Scientist: What is the target?

Colleague: It is the sporulation protein SsgA from Actinomycetota, possibly just one domain of it. The binder is a nanobody. No binding has been measured; every structure and outcome here is a computed prediction.

Scientist: These are the sequences, each numbered sequentially rather than by an antibody scheme.

Target: MSVIDDVDLRLVVPGDEGVQLTATLRFEASDPFAVEATFRAGAESISWVLGRDLLADGLHGDCGEGDVRVWPTVDRGRHVVMLQLSSPDGSALLAADATGLDAFLRRTYEAVPLGFEGDHLDLDSVVAKLLT

Starting nanobody: QVQLQESGGGLVQAGGSLRLSCAASGSVEPGASMGWYRQAPGKQREFVAISIMGLSVYAGSVKGRFTISRDNAKNTVYLQMNSLEPEDTAVYYCNVFQNDEDYWGQGTQVTVSA

Co-folded model of the target and the binder:
């Protein structure tokens, strides 16, 4: 079972307007702790795997895990969730539409409720990926 | 501690092409974002293109006509500008962003005649 949706974001750059992007969020019930975010710019894309609970916590307060920090704020009069993504290739600051992210996450928790992730986890598939 | 040098500007007729270069020197991190902005007379500086985290992102007004590329070995970013229009006339500035700081070049003039 998959939950897939697009979320509008603004890439924070020098200047007033920033740059509009879209991310496709994907949740698979067989990997219930993770959300894959694919950020697209024309024909190019990059994917990040983000904690589902990290994103959900980020709707309500400042939090972070590894290379990802998440916090809610108001940006240009709209409620957003800030995503700070870091890697050896640099960092990016994104303002995601909070309503869209919240709606996506609610659908994932309807599919696999909090505390019930163990009933859906495909551990053999996860272990196989770690061993390659 | 980053210094930027733009080059490649000039005068071109509408429909023509130019290629801008920006060489960065000093303490440039591999993960720095590199990009291009422009400022026409009497207007605010506006975003043109950025190379960040493996993505090339463009302002809507230049999408499909301009291409940003990057040579990390030379710490150099390029802007290939095709199908130029008089509205592209501006001073083009190189930007490097790293460690929460912006670094700017002095700019190179691009003039597109009708």
């Amino acid at each position: 079972m998959s939950v897939i949706d697009d979320v509008d974001l603004r890439l924070v750059v020098p200047g007033d307007e920033g740059v509009q992007l879209t991310a496709t969020l994907r949740f698979e019930a067989s990997d219930p702790f993770a959300v894959e975010a694919t950020f697209r710019a024309g024909a190019e894309s990059i994917s990040w795997v983000l904690g589902r609970d990290l994103l959900a916590d980020g709707l309500h307060g400042d939090c972070g895990e590894g290379d990802v920090r998440v916090w809610p704020t108001v940006d240009r009069g709209r409620h957003v969730v800030m995503l700070q993504l870091s890697s050896p290739d640099g960092s990016a600051l994104l303002a995601a539409d909070a309503t869209g992210l919240d709606a996506f996450l609610r659908r994932t928790y309807e599919a696999v409720p909090l505390g019930f992730e163990g009933d859906h986890l495909d551990l053999d598939s996860v272990v196989a990926k770690l061993l390659t | 501690q980053v210094q930027l040098q733009e080059s490649g500007g000039g005068l071109v007729q509408a429909g023509g092409s130019l290629r801008l270069s920006c060489a960065a020197s000093g303490s440039v991190e591999p993960g720095a974002s590199m990009g291009w902005y422009r400022q026409a007379p009497g207007k605010q500086r506006e975003f043109v293109a950025i190379s960040i985290m493996g993505l090339s992102v463009y302002a809507g007004s230049v999408k499909g006509r301009f291409t940003i590329s990057r040579d990390n070995a030379k710490n150099t970013v390029y802007l290939q500008m095709n199908s130029l229009e008089p509205e592209d006339t501006a001073v083009y500035y190189c930007n490097v962003f790293q460690n929460d700081e912006d670094y700017w070049g002095q700019g190179t003039q691009v003039t597109v005649s009708a």

Where is the site?

Colleague: It spans strands carrying target Leu11, Val19, Glu44, Ile46, Trp48 and Ala92, and loops carrying Pro14 and Asp89. The nanobody's CDR2 lies against the strands, while CDR3 and framework residues surround Pro14. Each step edits the parent sequence, meaning the best design so far.

Scientist: How would you characterise Asp102 to Phe, in CDR3?

Colleague: Predicted binding is about unchanged. Asp102 rests against target Pro14, and the ring also reaches Val13, without evident benefit. The parent sequence stays.

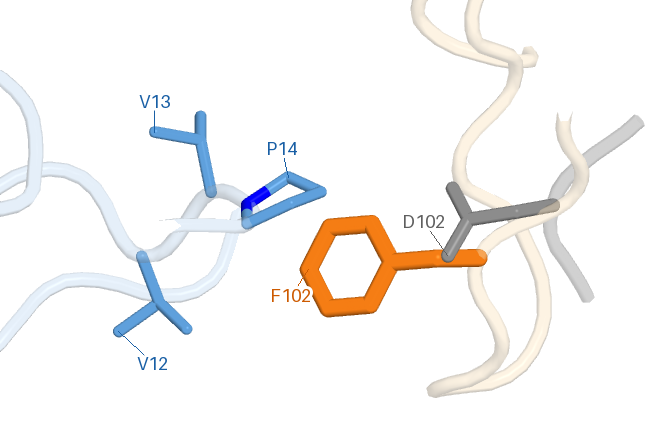
Asp102 to Phe near Val13 and Pro14, with the old side chain gray, the new one orange and target residues blue. Each close-up shows one of several predicted models, with close polar atoms joined by dashes; a bond that most other predictions lack is treated as absent in the text.

Scientist: What is your estimate for Ser56 to Ala, in CDR2?

Colleague: It likely impairs binding and is dropped. Serine hydrogen-bonds to target Glu44 through both backbone and side chain. Alanine lacks the hydroxyl, which may be why the complex can no longer be placed reliably.

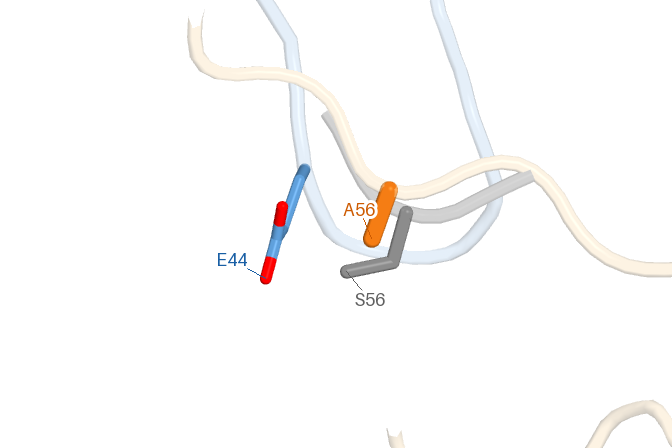
Ser56 to Ala beside target Glu44.

Scientist: Do Gly31 to Arg in CDR1 and Tyr58 to Trp in CDR2 reduce affinity?

Colleague: Yes, in the prediction, so neither stays. Gly31 grazes the target loop around Asp89, and Tyr58 has no consistent contact. Added bulk could interfere, but the resulting arrangement is uncertain and neither edit can be singled out.

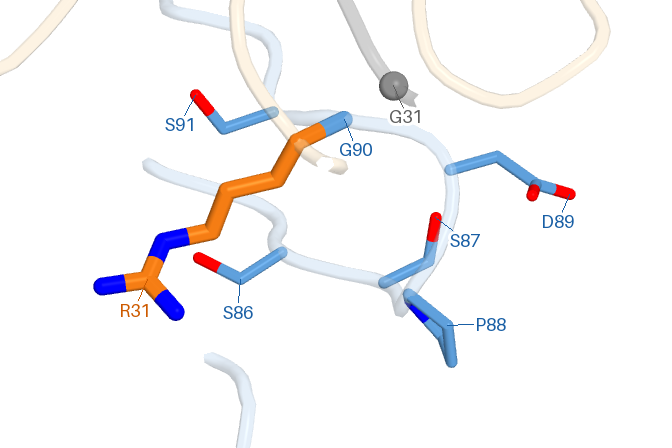
Gly31 to Arg beside target Ser86 through Ser91.

Scientist: How does Ile52 to Ser, in CDR2, come out?

Colleague: Modelled binding is much the same, and it is not adopted. Isoleucine sits against target Leu11 and Ala92, which serine only brushes. Binder Met53 also trades Trp48, Gly90 and Ser91 for Leu94. The isoleucine's packing seems dispensable here.

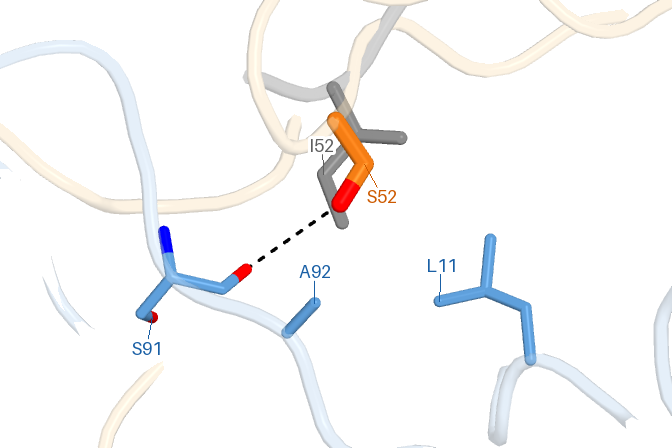
Ile52 to Ser with target Leu11, Ser91 and Ala92.

Scientist: Would Gly54 to Lys, in CDR2, improve, impair or maintain binding?

Colleague: It likely improves it greatly, and becomes the parent sequence. Glycine hardly meets target Glu44, whereas lysine lies against Asp89 and forms a salt bridge with it. That charge pairing plausibly outweighs the loss of binder Tyr37's hydrogen bond to the Pro14 backbone.

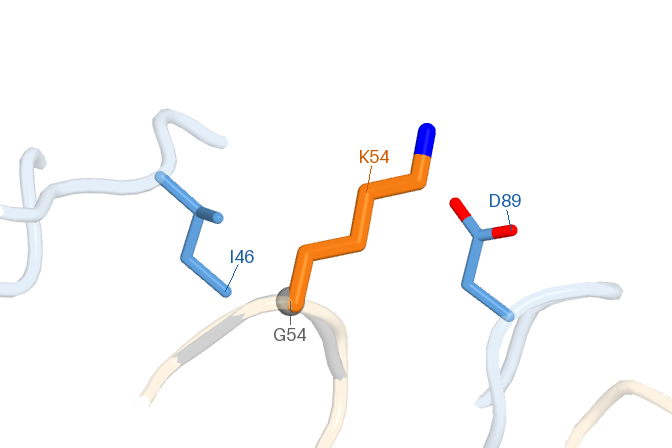
Gly54 to Lys with target Ile46 and Asp89.

Scientist: Do Ser56 to Asp and Tyr58 to Val lower affinity?

Colleague: Yes, the computed affinity falls, and both are dropped. Aspartate keeps the backbone hydrogen bond to target Glu44 but replaces the hydroxyl's bond with a nearby like charge. Position 58 skims Val19 either way. Repulsion is plausible, though the pair does not isolate it.

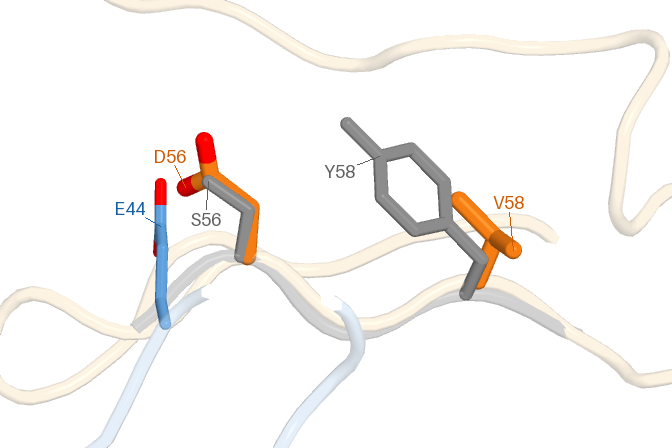
Ser56 to Asp and Tyr58 to Val, with target Glu44.

Scientist: Characterise Val57 to His with Tyr58 to Leu, both in CDR2.

Colleague: Predicted binding is severely impaired, so the parent sequence stands. Val57 nestles against target Leu11 and Val19, which Tyr58 just grazes. No dependable complex emerges afterwards. Polar histidine may suit that greasy patch poorly, but either edit could contribute.

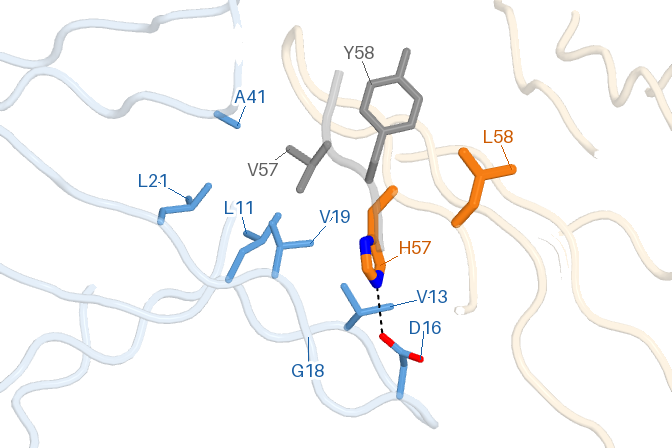
Val57 to His and Tyr58 to Leu near target Leu11, Val19 and Leu21.

Scientist: What do you expect from Met53 to Phe, in CDR2?

Colleague: Likely weaker binding, so methionine stays. It fits against target Trp48, Gly90, Ser91 and Ala92. Phenylalanine adds Ile46, Leu85 and Asp89, but binder Lys54 stops packing against Asp89. The rigid ring may crowd its neighbour.

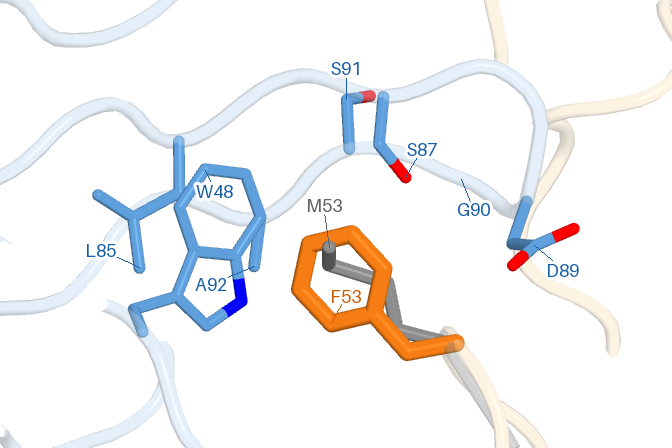
Met53 to Phe among target Trp48, Leu85 and Asp89 through Ala92.

Scientist: Do Leu55 to Val in CDR2 and Asn95 to Val in CDR3 reduce affinity?

Colleague: No, they raise the predicted affinity, and both join the parent sequence. Leu55 spreads over target Ala41, Glu44, Ser45 and Ile46, while valine keeps only Ile46. Val95 presses on Pro14, which asparagine scarcely reached. Binder Tyr37 regains its hydrogen bond, Phe97 meets Pro14, and Ile50 meets Val13. A snugger nonpolar seat for the proline may help, but the credit belongs to the pair.

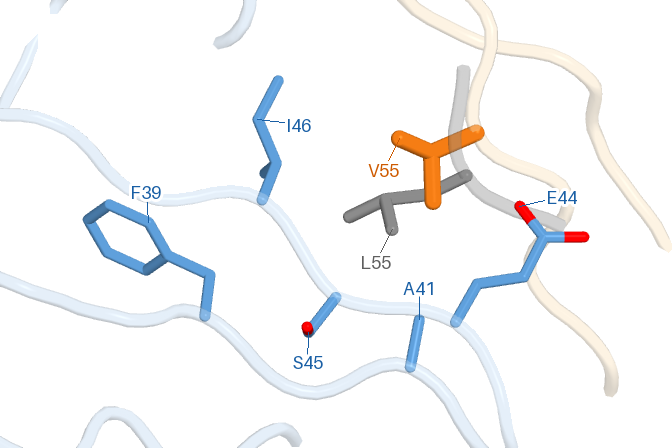
Leu55 to Val near target Ala41, Glu44, Ser45 and Ile46.

Scientist: What is the outcome of Asp102 to Leu?

Colleague: Modelled binding is badly impaired, and aspartate stays. It touches target Pro14, but with leucine the nanobody has no trustworthy placement. Since phenylalanine was tolerated earlier, losing the charge is not an obvious explanation.

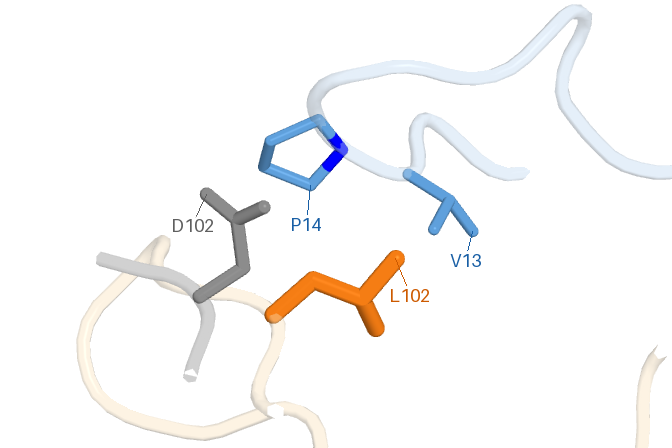
Asp102 to Leu with target Val13 and Pro14.

Scientist: Estimate the effect of Ser33 to Thr, in CDR1.

Colleague: It likely maintains binding and is not carried forward. Both residues only skim target Ser91, so the extra methyl seems to have little to do. Binder Ile50 loses Val13 at no clear cost.

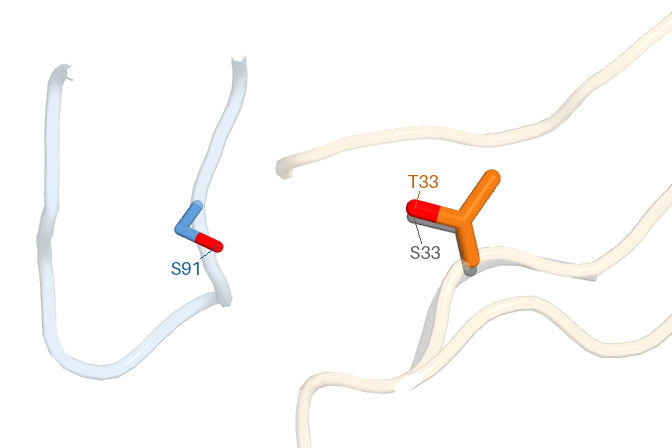
Ser33 to Thr beside target Ser91.

Scientist: Does Phe97 to Glu, in CDR3, reduce affinity?

Colleague: Yes, as computed, so it is dropped. Both side chains contact target Pro14, but a carboxylate is probably a poor partner for that nonpolar ring.

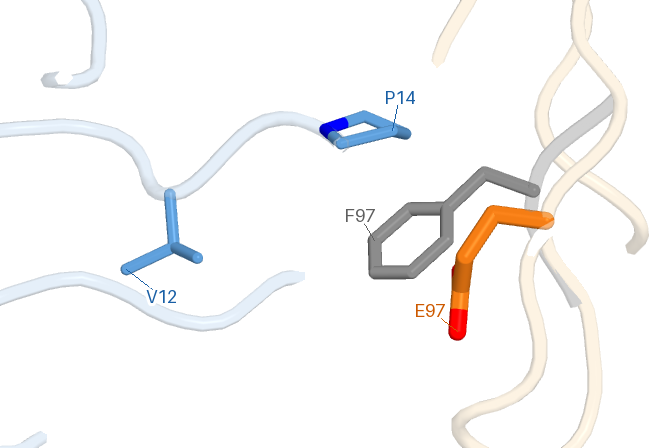
Phe97 to Glu with target Val12 and Pro14.

Scientist: How do Gly31 to Ser and Val55 to Tyr fare?

Colleague: Predicted binding is much weaker, and neither is kept. Position 31 still grazes the target's Asp89 loop, and tyrosine still meets Ile46. However, binder Ile52 loses Leu11, and Ser56 loses its backbone bond to Glu44. The large ring may displace CDR2, though the serine's part is unknown.

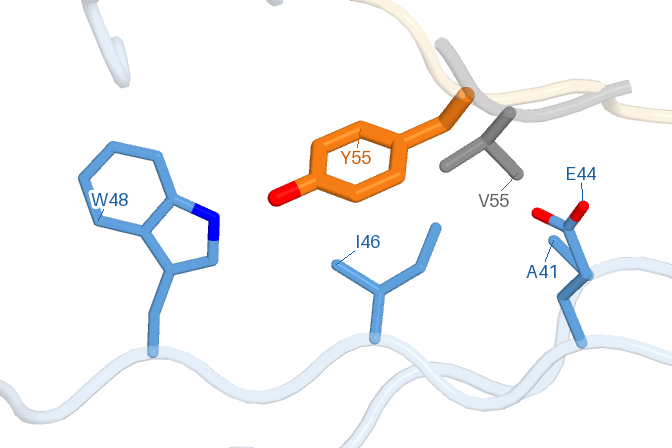
Val55 to Tyr with target Ala41, Glu44, Ile46 and Trp48.

Scientist: What is your estimate for Met53 to Asn?

Colleague: It likely impairs binding heavily and is discarded. Methionine here contacts target Trp48, Leu85, Ser86 and Gly90 through Ala92; asparagine yields no settled arrangement. Taken with phenylalanine, this suggests a hollow that prefers a flexible nonpolar chain.

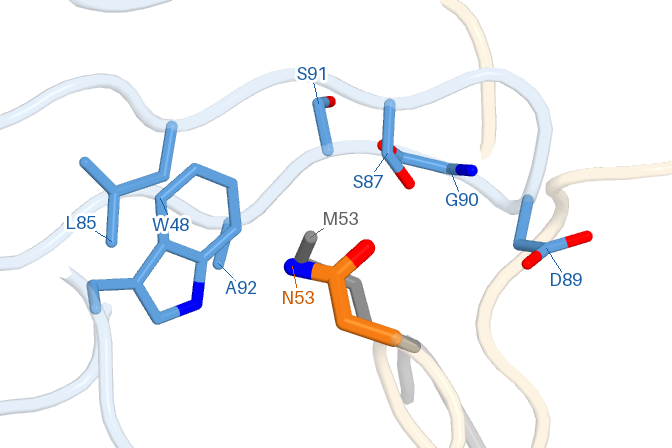
Met53 to Asn among target Trp48, Leu85 and Asp89 through Ala92.

Scientist: Do Ile52 to Arg and Ser56 to Lys reduce affinity?

Colleague: Yes, sharply in the prediction, so both are dropped. Ile52 lies against target Leu11 and Ala92, and Ser56's backbone bonds to Glu44. With the edits, the complex is too uncertain to read. Long charged chains may not fit, even with a glutamate nearby, but their effects cannot be separated.

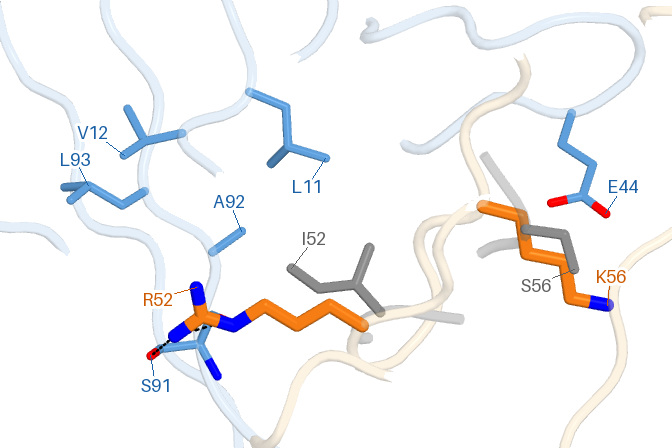
Ile52 to Arg and Ser56 to Lys near target Leu11, Glu44 and Ala92.

Scientist: Characterise Val55 to Leu with Phe97 to Trp.

Colleague: Computed binding is essentially unchanged, and the parent sequence stays. Leucine adds target Glu44 and Ser45 to Ile46, while tryptophan extends from Pro14 to Val12 and Val13. The broader contact brings no net gain, though opposing effects could cancel.

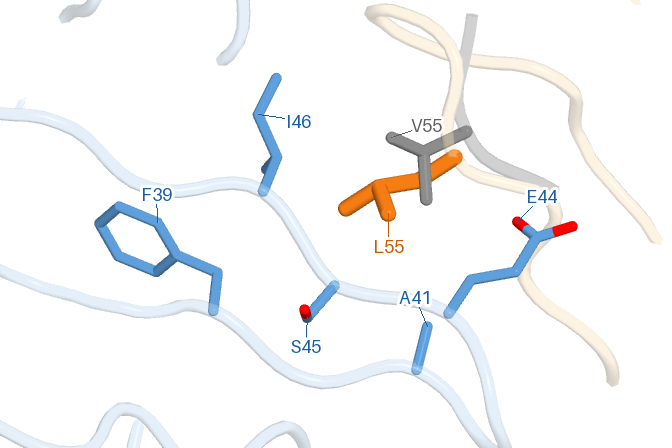
Val55 to Leu near target Glu44, Ser45 and Ile46.

Scientist: Would Phe97 to Ile improve, impair or maintain binding?

Colleague: It likely improves it, and enters the parent sequence. Isoleucine keeps the contact with target Pro14, while binder Ile50 loses Val13. A compact nonpolar chain may fit the proline better, but the contacts alone do not explain the gain.

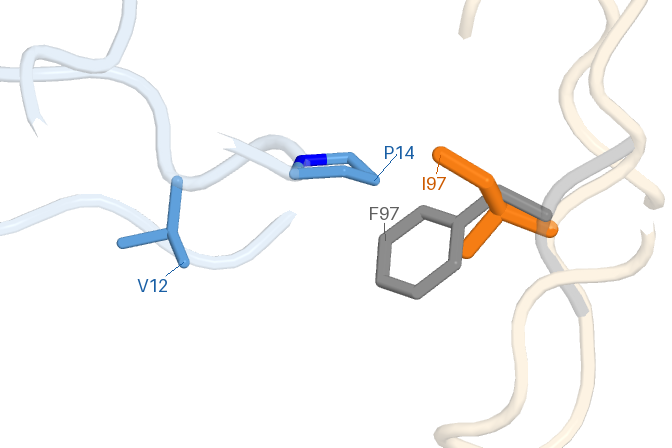
Phe97 to Ile with target Val12 and Pro14.

Scientist: With Ile97 in place, does Asp102 to Leu reduce affinity?

Colleague: Yes, the predicted drop is again large, and aspartate stays. Leucine also touches target Pro14, but framework Trp104 loses it, while framework Phe47 gains Val13 and Asp16, including a backbone hydrogen bond to Asp16. That suggests an unhelpful shift around this loop.

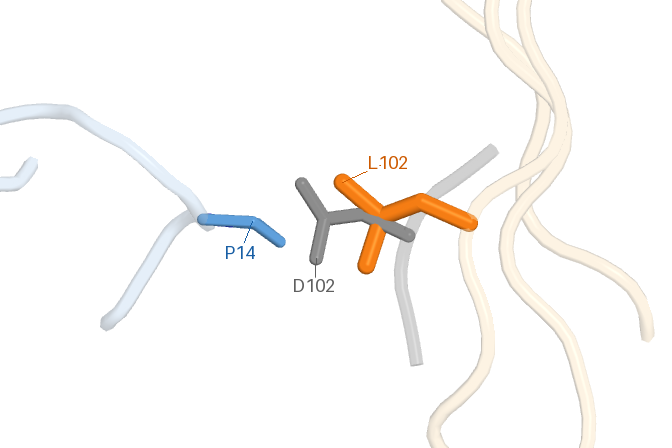
Asp102 to Leu beside target Pro14.

Scientist: Which design is best overall?

Colleague: The one carrying Gly54 to Lys, Leu55 to Val, Asn95 to Val and Phe97 to Ile. It is predicted to bind far better than the start, with a confidently modelled interface.

Final nanobody: QVQLQESGGGLVQAGGSLRLSCAASGSVEPGASMGWYRQAPGKQREFVAISIMKVSVYAGSVKGRFTISRDNAKNTVYLQMNSLEPEDTAVYYCVVIQNDEDYWGQGTQVTVSA

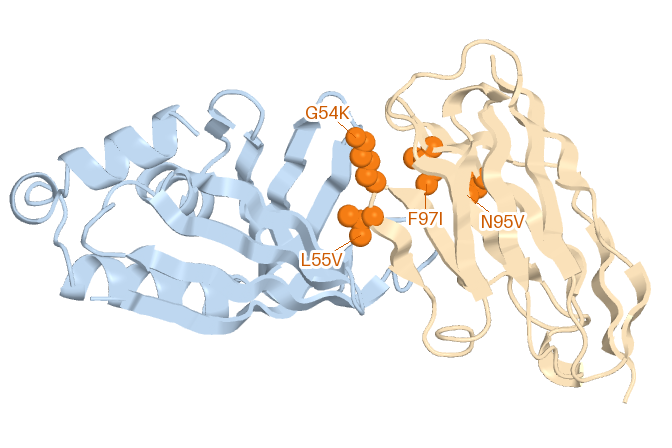
The final complex, with the target pale blue, the binder pale orange and side chains that differ from the start as orange spheres.

Scientist: So what does this target want from a binder?

Colleague: In CDR2, the predictions favor Lys54 pairing with target Asp89, flexible Met53 against Trp48, and Ser56 hydrogen-bonding to Glu44. They favor modest nonpolar side chains at 55, against Ile46, and at 57, against Leu11 and Val19, though those positions changed only in pairs. Position 52 tolerates serine as well as isoleucine.

Around target Pro14, they favor Ile97 and Asp102 alongside framework Tyr37 and Trp104, with Val95 supported only together with Val55. Avoid Phe or Asn at binder position 53, Ala at 56, Glu at 97 and Leu at 102. Paired edits also caution against charge at 52 or 56, Tyr at 55, His at 57, and replacing Gly31 or Tyr58. Overall, the predictions favor well-matched shape and charge over simply touching more of the target.